Nanobody substitutions against a ribosomal-protein-alanine acetyltransferase

The target is ribosomal-protein-alanine acetyltransferase from Candidatus Avacidaminococcus intestinavium: MGKTAKEGIATRELSASDLKVVQAIGQESFHDSWAVESWLAELNSSITKYIVLEQEGIIKGFAGFWLIAGEAQVTRVAVAKDERGKGLGKMLTEALVAAAWKEGAEAVTLEVRKSNLTAQTVYAKTGFTVSGVRPNYYEDNREDAIIMWLYR

The starting nanobody, numbered sequentially like the target, is: DVQLVESGGGLVQPGGSLRLSCAASGRTSSIKLMGWFRQAPGKAREFVVAITWSGGTFDAVSLEGRFTISRDNAKNTVYLQINSLRPEDTAVYYCASRTSNLLLYLVLTGGYDYWGQGTLVTVSS

Predicted starting complex, target first:
């Protein structure tokens, strides 16, 4: 028997009232956490969509994309550090993909570090496949990016 | 370690059209988005239009759709087509590239990693 959904898990649109928690999760996950101005611009745009994952009313993660020309380009997927390893990353990614389909996307794409095998595995289990490599992509260490796609 | 070179600026008549080019070289595989900005004399630099590596485009609402970006991936070159030129479009036009996360605030306000030298467009009155 595989994993079952945890009681009280839901996803919903990310809103400005969520930003304190979302920024905290972002700071745990990324060195370049987004400032309030960046978040407000993301939330007020017609090309973007952001969601949170809650468990019993407590935000455990967030994700989002830019939707342009029928293609959803994932900007971030993050789970709170103390909630990782519990299947929430896959659930959040699946919810993000569902949101992309609801918004009319025909495909979802993302870039992930070659060294980030955990995230690559989560995306593969969600149905993403590798389509290519962008060499020397990341500014900090010139690491390659693995390009993954999921088609409707 | 990306170099950007704009070309195609010049003197044009009001109502005319012009196509600018921006050739990218160096670590071009790192480019996630390219954009055009402009700076008129005595004014702040402003966002014009951008294109993502997968071909999606978006522009500044205030420019009324007169500015169109396109890309030739084989040549690592983006183009800016400017139509229905007005004297107010007189500016130095800059190409810029961004390699990190898609952040709309930074894309709109000039948070780009590499910039070209600019090319002057003059619209006579």
């Amino acid at each position: 028997m595989g994993k079952t959904a945890k009681e009280g898990i839901a996803t919903r649109e990310l809103s400005a009232s969520d930003l304190k928690v979302v920024q905290a999760i972002g700071q745990e996950s990324f060195h370049d956490s987004w400032a309030v101005e960046s978040w407000l611009a993301e939330l007020n745009s017609s090309i973007t969509k952001y969601i949170v994952l809650e468990q019993e009313g407590i935000i455990k993660g967030f994700a989002g994309f830019w939707l342009i020309a029928g293609e959803a380009q994932v900007t971030r997927v993050a789970v709170a550090k103390d909630e990782r390893g519990k299947g929430l990353g896959k659930m959040l990614t699946e919810a993000l993909v569902a949101a992309a389909w609801k918004e009319g996307a025909e495909a979802v794409t993302l870039e992930v570090r070659k060294s980030n095998l955990t995230a690559q595995t989560v995306y593969a289990k969600t149905g993403f496949t590798v389509s290519g490599v962008r060499p020397n992509y990341y500014e900090d260490n010139r690491e390659d990016a693995i390009i993954m796609w999921l088609y409707r | 370690d990306v170099q950007l070179v704009e070309s195609g600026g010049g003197l044009v008549q009001p109502g005319g059209s012009l196509r600018l080019s921006c050739a990218a070289s160096g670590r071009t595989s790192s480019i996630k988005l390219m954009g055009w900005f402009r700076q008129a004399p005595g004014k702040a630099r402003e966002f014009v239009v951008a294109i993502t590596w997968s071909g999606g485009t978006f522009d500044a609402v205030s420019l009324e759709g007169r500015f169109t970006i396109s890309r030739d991936n084989a040549k690592n070159t983006v183009y800016l087509q400017i139509n229905s030129l007005r004297p107010e479009d007189t500016a130095v036009y800059y190409c810029a590239s961004r390699t990190s996360n898609l952040l709309l605030y930074l894309v709109l306000t000039g948070g780009y990693d590499y910039w070209g030298q600019g090319t002057l467009v003059t619209v006579s009155s």

All structures and binding changes here are computer predictions, and none is measured in the lab.

The first candidate is S29V in CDR1, where the serine hydrogen-bonds with target R134 and the backbone of P135. In the prediction, S29V appears highly detrimental to binding. Valine only grazes these residues, and neighbouring binder S30 comes off target Y137. A small polar residue probably fits against this stretch of target better than a branched hydrocarbon.

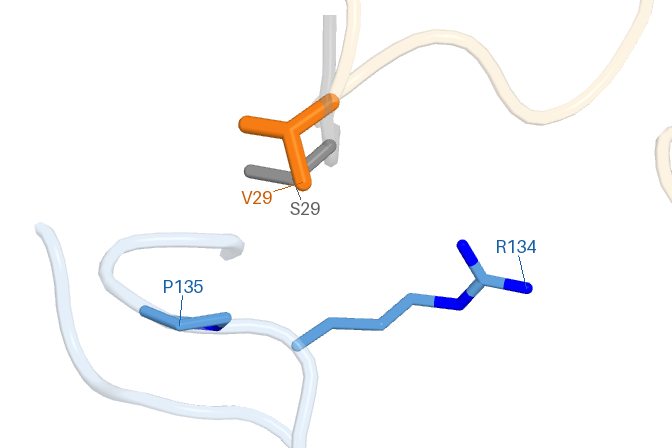
S29V near target R134 and P135, with the old side chain gray, the new one orange and target residues blue. Here and below, any dashes link polar atoms that lie close in one sampled model; the text follows the consensus of the predictions, so the two can differ.

F58D changes a CDR2 phenylalanine that rests on target W66 and I68. It appears to impair predicted binding severely. The variant has no reliable pose, but a short, charged side chain is likely a poor partner for this hydrophobic patch.

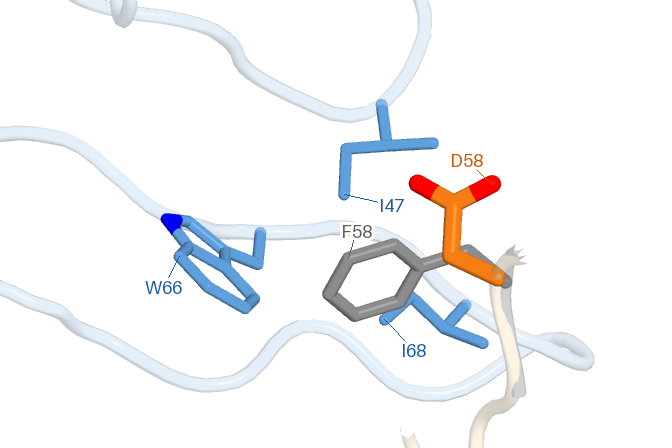
F58D laid onto the parent's pose, with target I47, W66 and I68.

L103P replaces a CDR3 leucine lying against target W34, S38 and E42. This binder is predicted to bind more weakly than the parent. Proline still reaches W34 and S38, but adjacent binder L102 leaves target W66 and Q73. The constrained backbone may displace that neighbour.

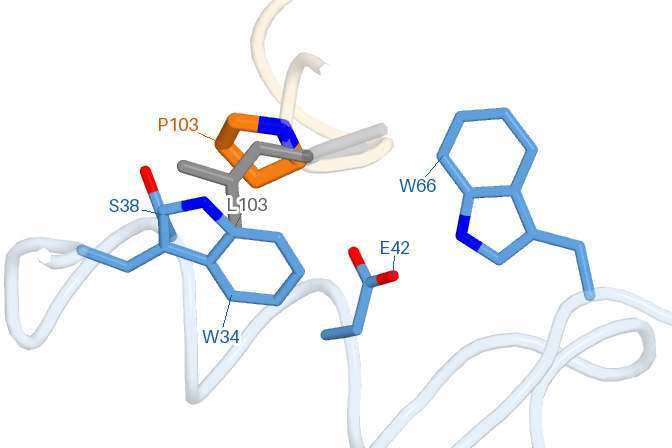
L103P with target W34, S38, E42 and W66.

T28D+T99L alters T28 in CDR1, which brushes target R134, and T99 in CDR3, which hydrogen-bonds to and lies against target E139. The modelled complex is less tight than the parent's. D28 finds no stable partner, L99 only skims target Y137, and binder R27 loses its hold on target N136. Weaker contact with that target loop may be the cause, though either substitution could be responsible.

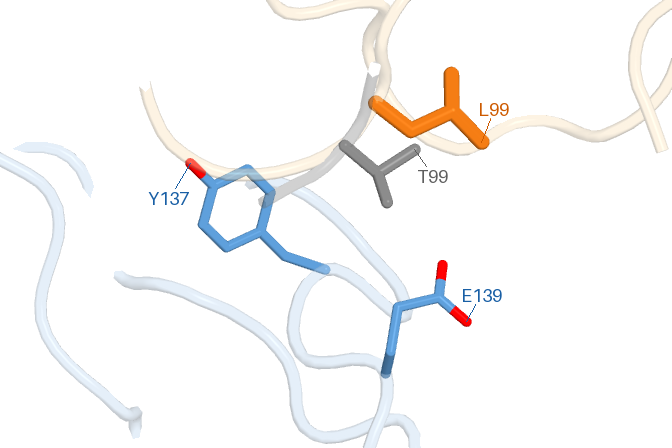
T99L with target Y137 and E139.

L104V+Y105W changes adjacent CDR3 residues. L104 sits on target W66 and bonds through its backbone to E42, while Y105 covers E37, S38 and A41 on a target helix. The pair appears very detrimental to predicted binding, and no dependable pose emerges. Valine may be too short or tryptophan too large, but their effects cannot be separated.

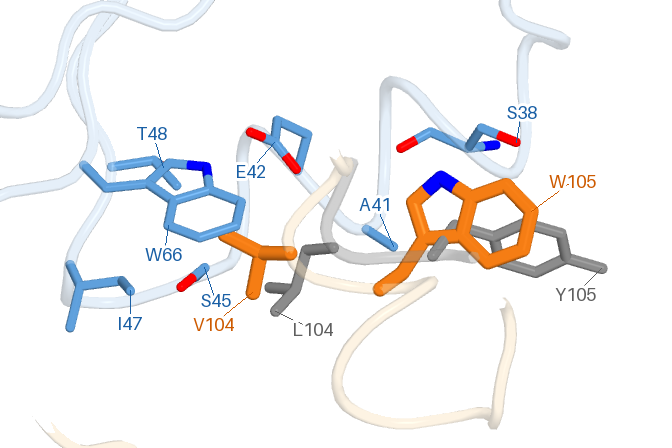
L104V+Y105W with target S38, A41, E42, S45, I47, T48 and W66.

In R27Y+G56L, the CDR1 arginine being replaced forms a salt bridge with target E139 and a hydrogen bond to the N136 backbone, and lies close to the like-charged R142. G56 in CDR2 hardly meets target I68 and A69. The pair appears to impair modelled binding. Y27 bonds to the target backbone at N136 and Y138, and L56 reaches target E71. However, the salt bridge is gone, as is the hydrogen bond from binder T52 to target Q73, and these losses may outweigh the gains.

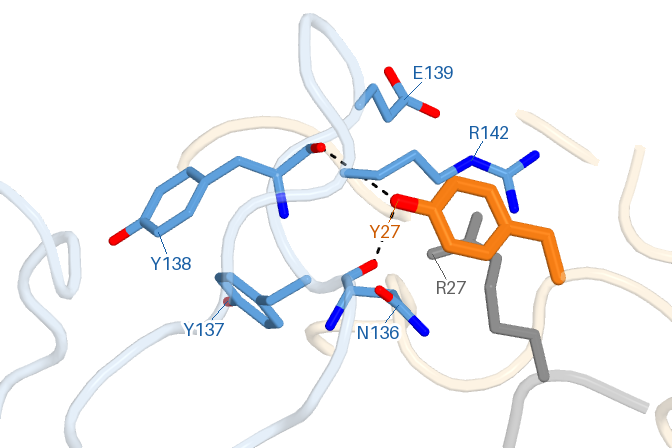
R27Y with target N136, Y137, Y138, E139 and R142.

T52P+L103K replaces that CDR2 threonine on target Q73, together with the leucine on target W34, S38 and E42. This binder is expected to bind far more weakly than the parent. Its placement is uncertain, so contacts offer no explanation. Proline lacks the threonine hydroxyl and lysine is long and charged, and either could matter.

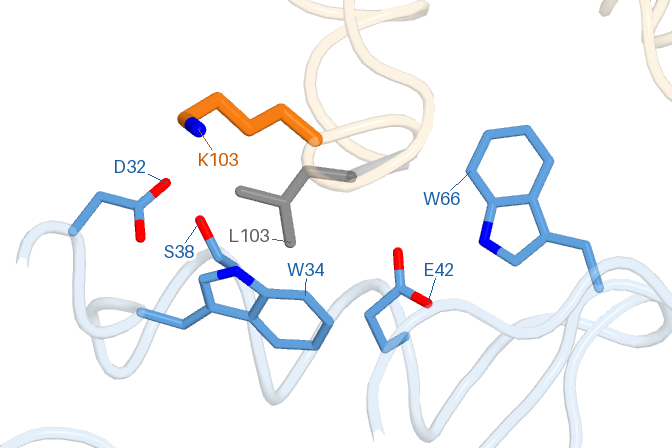
L103K laid onto the parent's pose, with target D32, W34, S38, E42 and W66.

S54Y changes a CDR2 serine that hydrogen-bonds to target E71 and Q73. The complex is predicted to be tighter than the parent's, and S54Y is carried forward. Tyrosine lies across Q73, T109 and W149 on the target's strands. Covering this surface apparently outweighs losing the serine's bonds, the salt bridge from binder K32 to target E111, and some packing by binder W53.

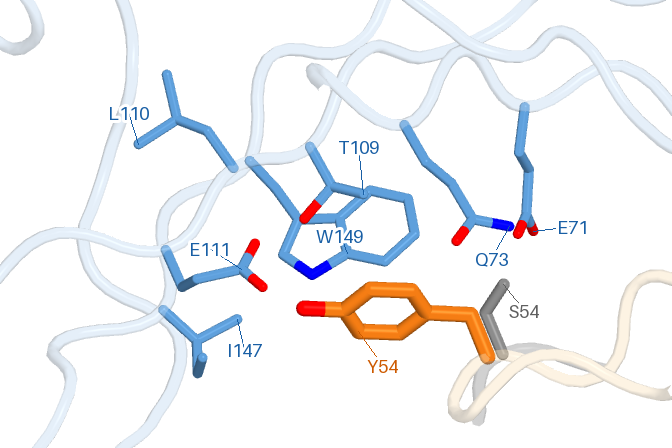
S54Y with target E71, Q73, T109, L110, E111, I147 and W149.

L103Y, made on the new parent, returns to the leucine beside target W34, S38 and E42. It appears detrimental to computed binding. Of those residues tyrosine keeps only W34, although binder L104 gains contact with target I47. The ring may be too bulky to settle against the helix at S38.

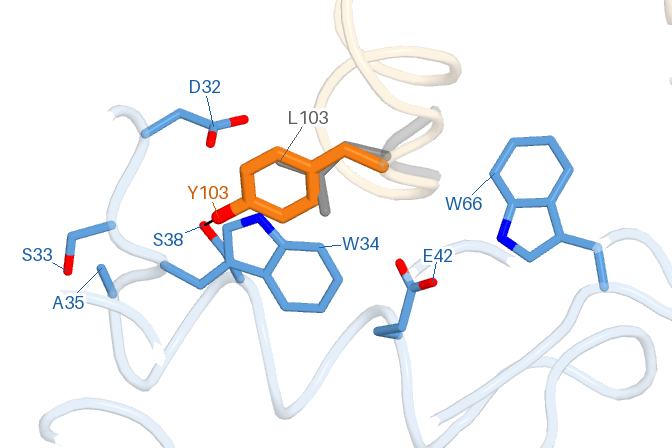
L103Y with target D32, S33, W34, A35, S38, E42 and W66.

Y54P+T99V replaces the tyrosine on target Q73, T109 and W149 and the threonine bonded to target E139. The pair appears to improve predicted binding and becomes the parent. Proline covers the same residues as tyrosine, while valine rests against E139 without a hydrogen bond. Proline may stiffen CDR2 and valine preserves the shape of threonine, but neither is tested alone, so the gain belongs to the pair.

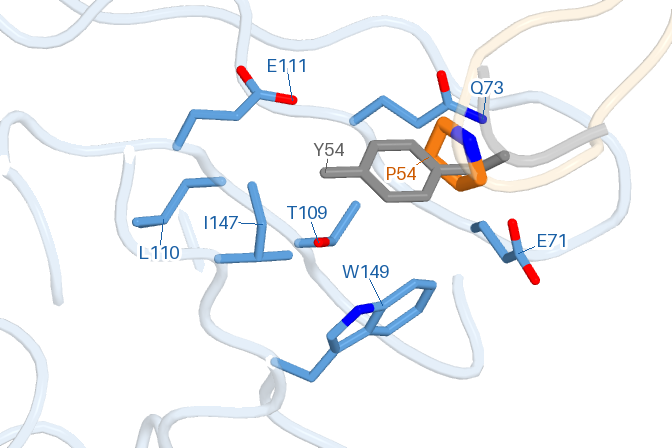
Y54P with target E71, Q73, T109, L110, E111, I147 and W149.

L103D changes the leucine that, in this parent, contacts target W34 and S38. This binder is predicted to bind more strongly, and L103D is kept. Aspartate stays against W34 and hydrogen-bonds to both residues. Nearby, binder N101 gains contact with target D32, and binder Y105 with target E37. The site seems to reward a compact hydrogen-bond acceptor, which proline and tyrosine do not supply, even with the acidic target E42 in the vicinity.

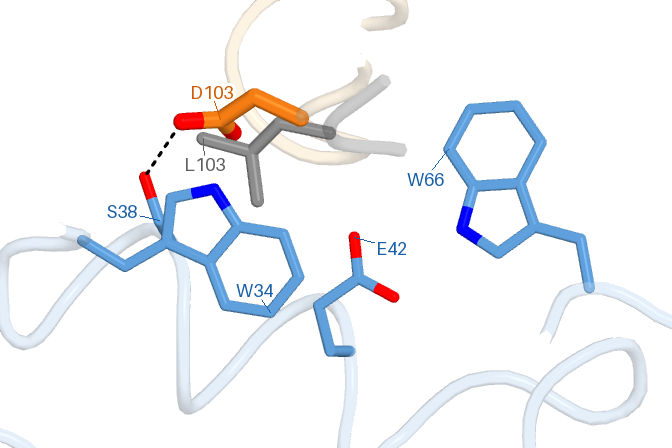
L103D with target W34, S38, E42 and W66.

L104Y replaces the leucine that meets target W66 with its side chain and E42 with its backbone. The modelled complex is much less tight than the parent's. The nanobody shifts on the target, Y104 merely brushes target W34, and binder L33 also loses W66. The leucine's site probably cannot accommodate the aromatic ring.

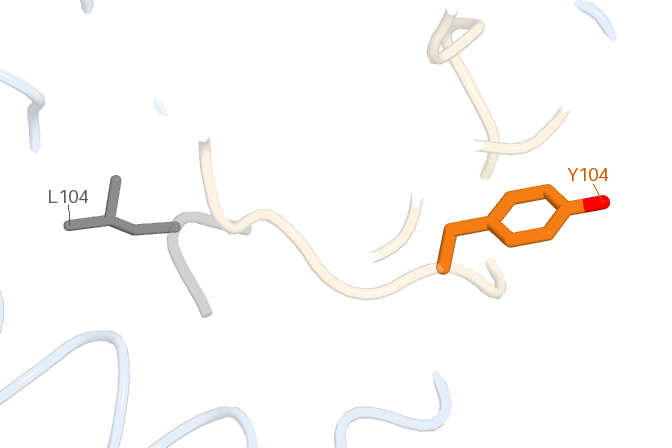
L104Y, with the parent laid onto the variant's pose and no target residue near enough to draw.

K32W changes a CDR1 lysine lying against target Y137. It appears strongly detrimental to predicted binding. Tryptophan keeps Y137 and adds target E111, while binder D103 ends up close to the like-charged target E42. That repulsion may contribute, as may trading a positive charge for a bulky ring beside the acidic E111.

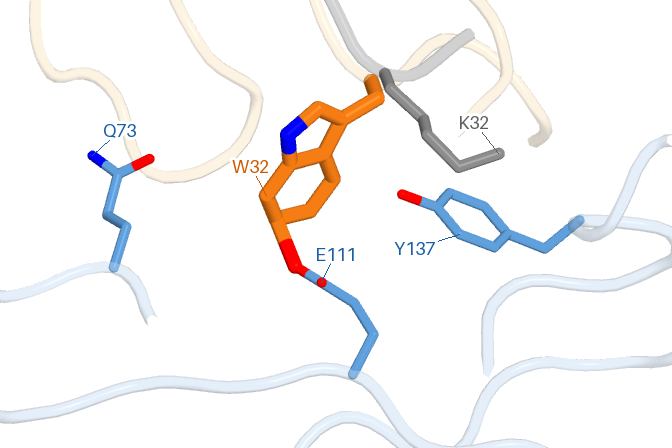
K32W with target Q73, E111 and Y137.

F58Y adds a hydroxyl to the ring resting on target W66 and I68. It appears to impair computed binding. Tyrosine leaves both residues and lies on target I47 instead. Together with F58D, this suggests that the patch prefers a wholly nonpolar side chain.

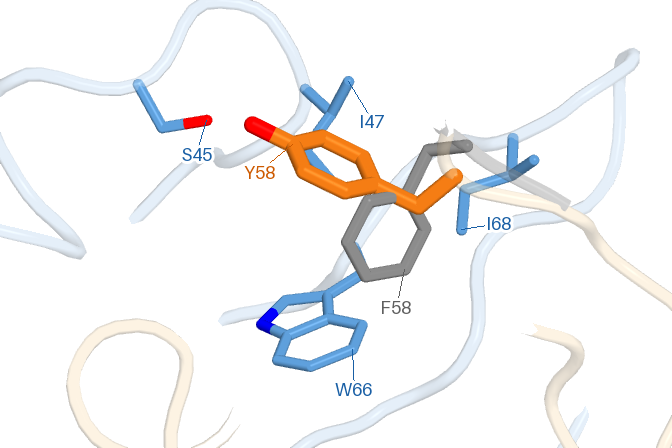
F58Y with target S45, I47, W66 and I68.

W53Q+L102W alters W53 in CDR2, which lies on target R134 and I147, and L102 in CDR3, which lies on target W66 and T75 and bonds through its backbone to W34. This binder is expected to bind much more weakly than the parent. W102 keeps the leucine's contacts and adds hydrogen bonds to target R76 and E111, but Q53 loses I147 and binder L33 comes off W66. The lost hydrophobic packing may dominate, though the cost cannot be assigned to one substitution.

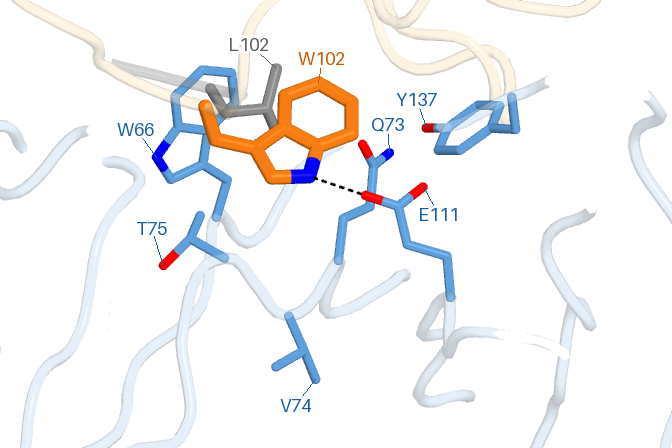
L102W with target W66, Q73, V74, T75, E111 and Y137.

L104R puts arginine in place of the leucine on target W66 and E42. The predicted complex is far less tight than the parent's. Arginine retains both contacts, extends to target A41 and I47, and hydrogen-bonds to S45, so the contacts alone do not explain the result. Partly burying a charge on a hydrophobic surface is one possible cost.

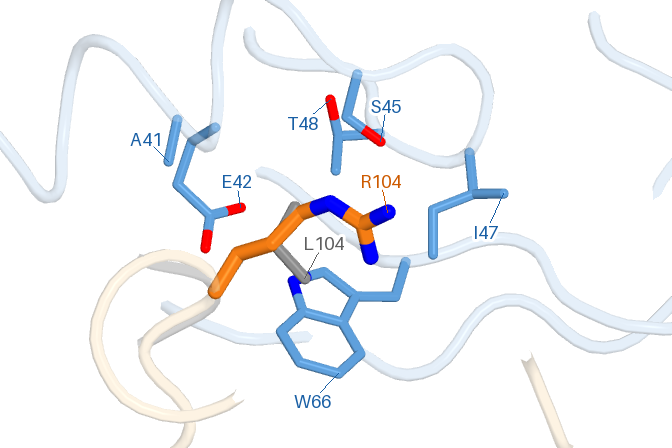
L104R with target A41, E42, S45, I47, T48 and W66.

P54Q+F58Y replaces the proline on target Q73, T109 and W149 and the phenylalanine on target W66 and I68. The pair appears highly detrimental to modelled binding. Y58 again moves to target I47, while Q54 hydrogen-bonds to Q73 but loses W149. The drop exceeds that of F58Y alone, suggesting that covering W149 is worth more at position 54 than a polar bond.

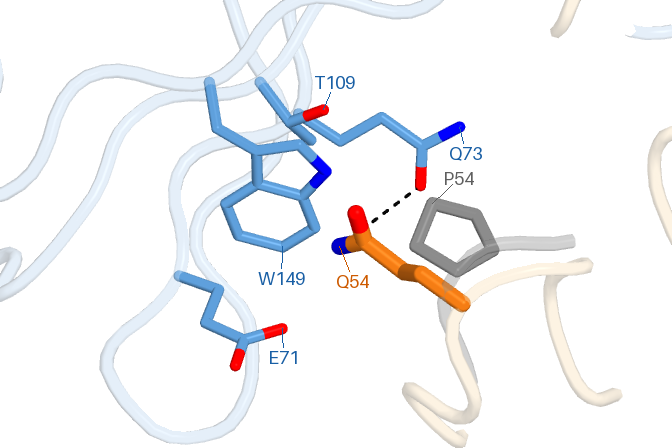
P54Q with target E71, Q73, T109 and W149.

R27H+Y105E changes the arginine paired with target E139 and the tyrosine on target E37, S38 and A41. It appears to impair predicted binding greatly, and the pose is unreliable. Histidine is unlikely to preserve the salt bridge, and glutamate would bring a negative charge to an acidic helix. Either or both may account for the loss.

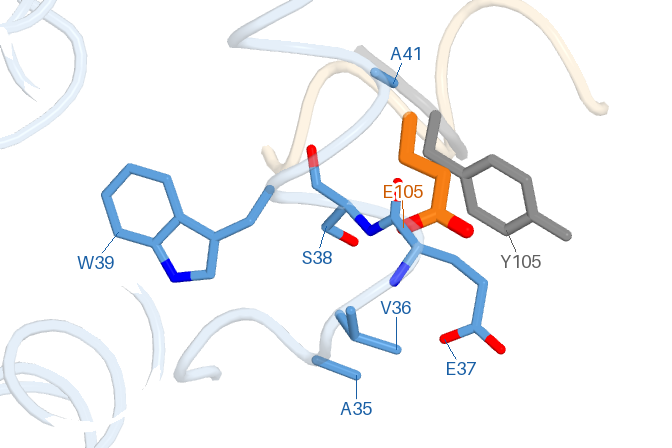
Y105E laid onto the parent's pose, with target A35, V36, E37, S38, W39 and A41.

The best design is the parent carrying S54P+T99V+L103D relative to the start. It has a confidently modelled interface and is predicted to bind far better than the starting nanobody. Its sequence is: DVQLVESGGGLVQPGGSLRLSCAASGRTSSIKLMGWFRQAPGKAREFVVAITWPGGTFDAVSLEGRFTISRDNAKNTVYLQINSLRPEDTAVYYCASRVSNLDLYLVLTGGYDYWGQGTLVTVSS

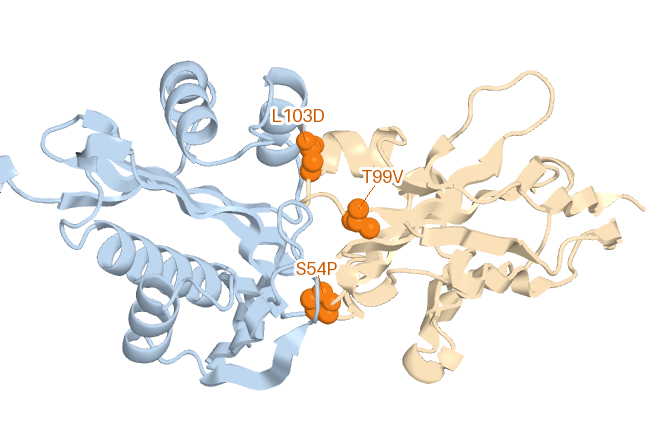
The final complex, with the target pale blue, the binder pale orange and side chains that differ from the start as orange spheres.

Overall, the predictions favor a binder that surrounds target W66 with nonpolar side chains, here L33, F58, L102 and L104. Phenylalanine at 58 and leucine at 104 do better than every replacement tried. On the target's strands, they favor a ring at binder position 54 that covers Q73, T109 and W149, with proline (alongside V99) ahead of tyrosine. At binder position 103 they favor a short acceptor, aspartate, bonded to target W34 and S38.

In CDR1, the predictions favor keeping the small polar S29 against target R134 and P135, and K32 against Y137. Binder R27, T52, W53, L102 and Y105 also seem worth keeping, although they are changed only in pairs. Substitutions to avoid are polar or charged groups at 58, valine at 29, bulky rings at 32, 103 or 104, proline at 103 and arginine at 104. Extra contacts do not by themselves improve predicted binding, particularly when they disturb the packing on W66 or bring a charge onto it.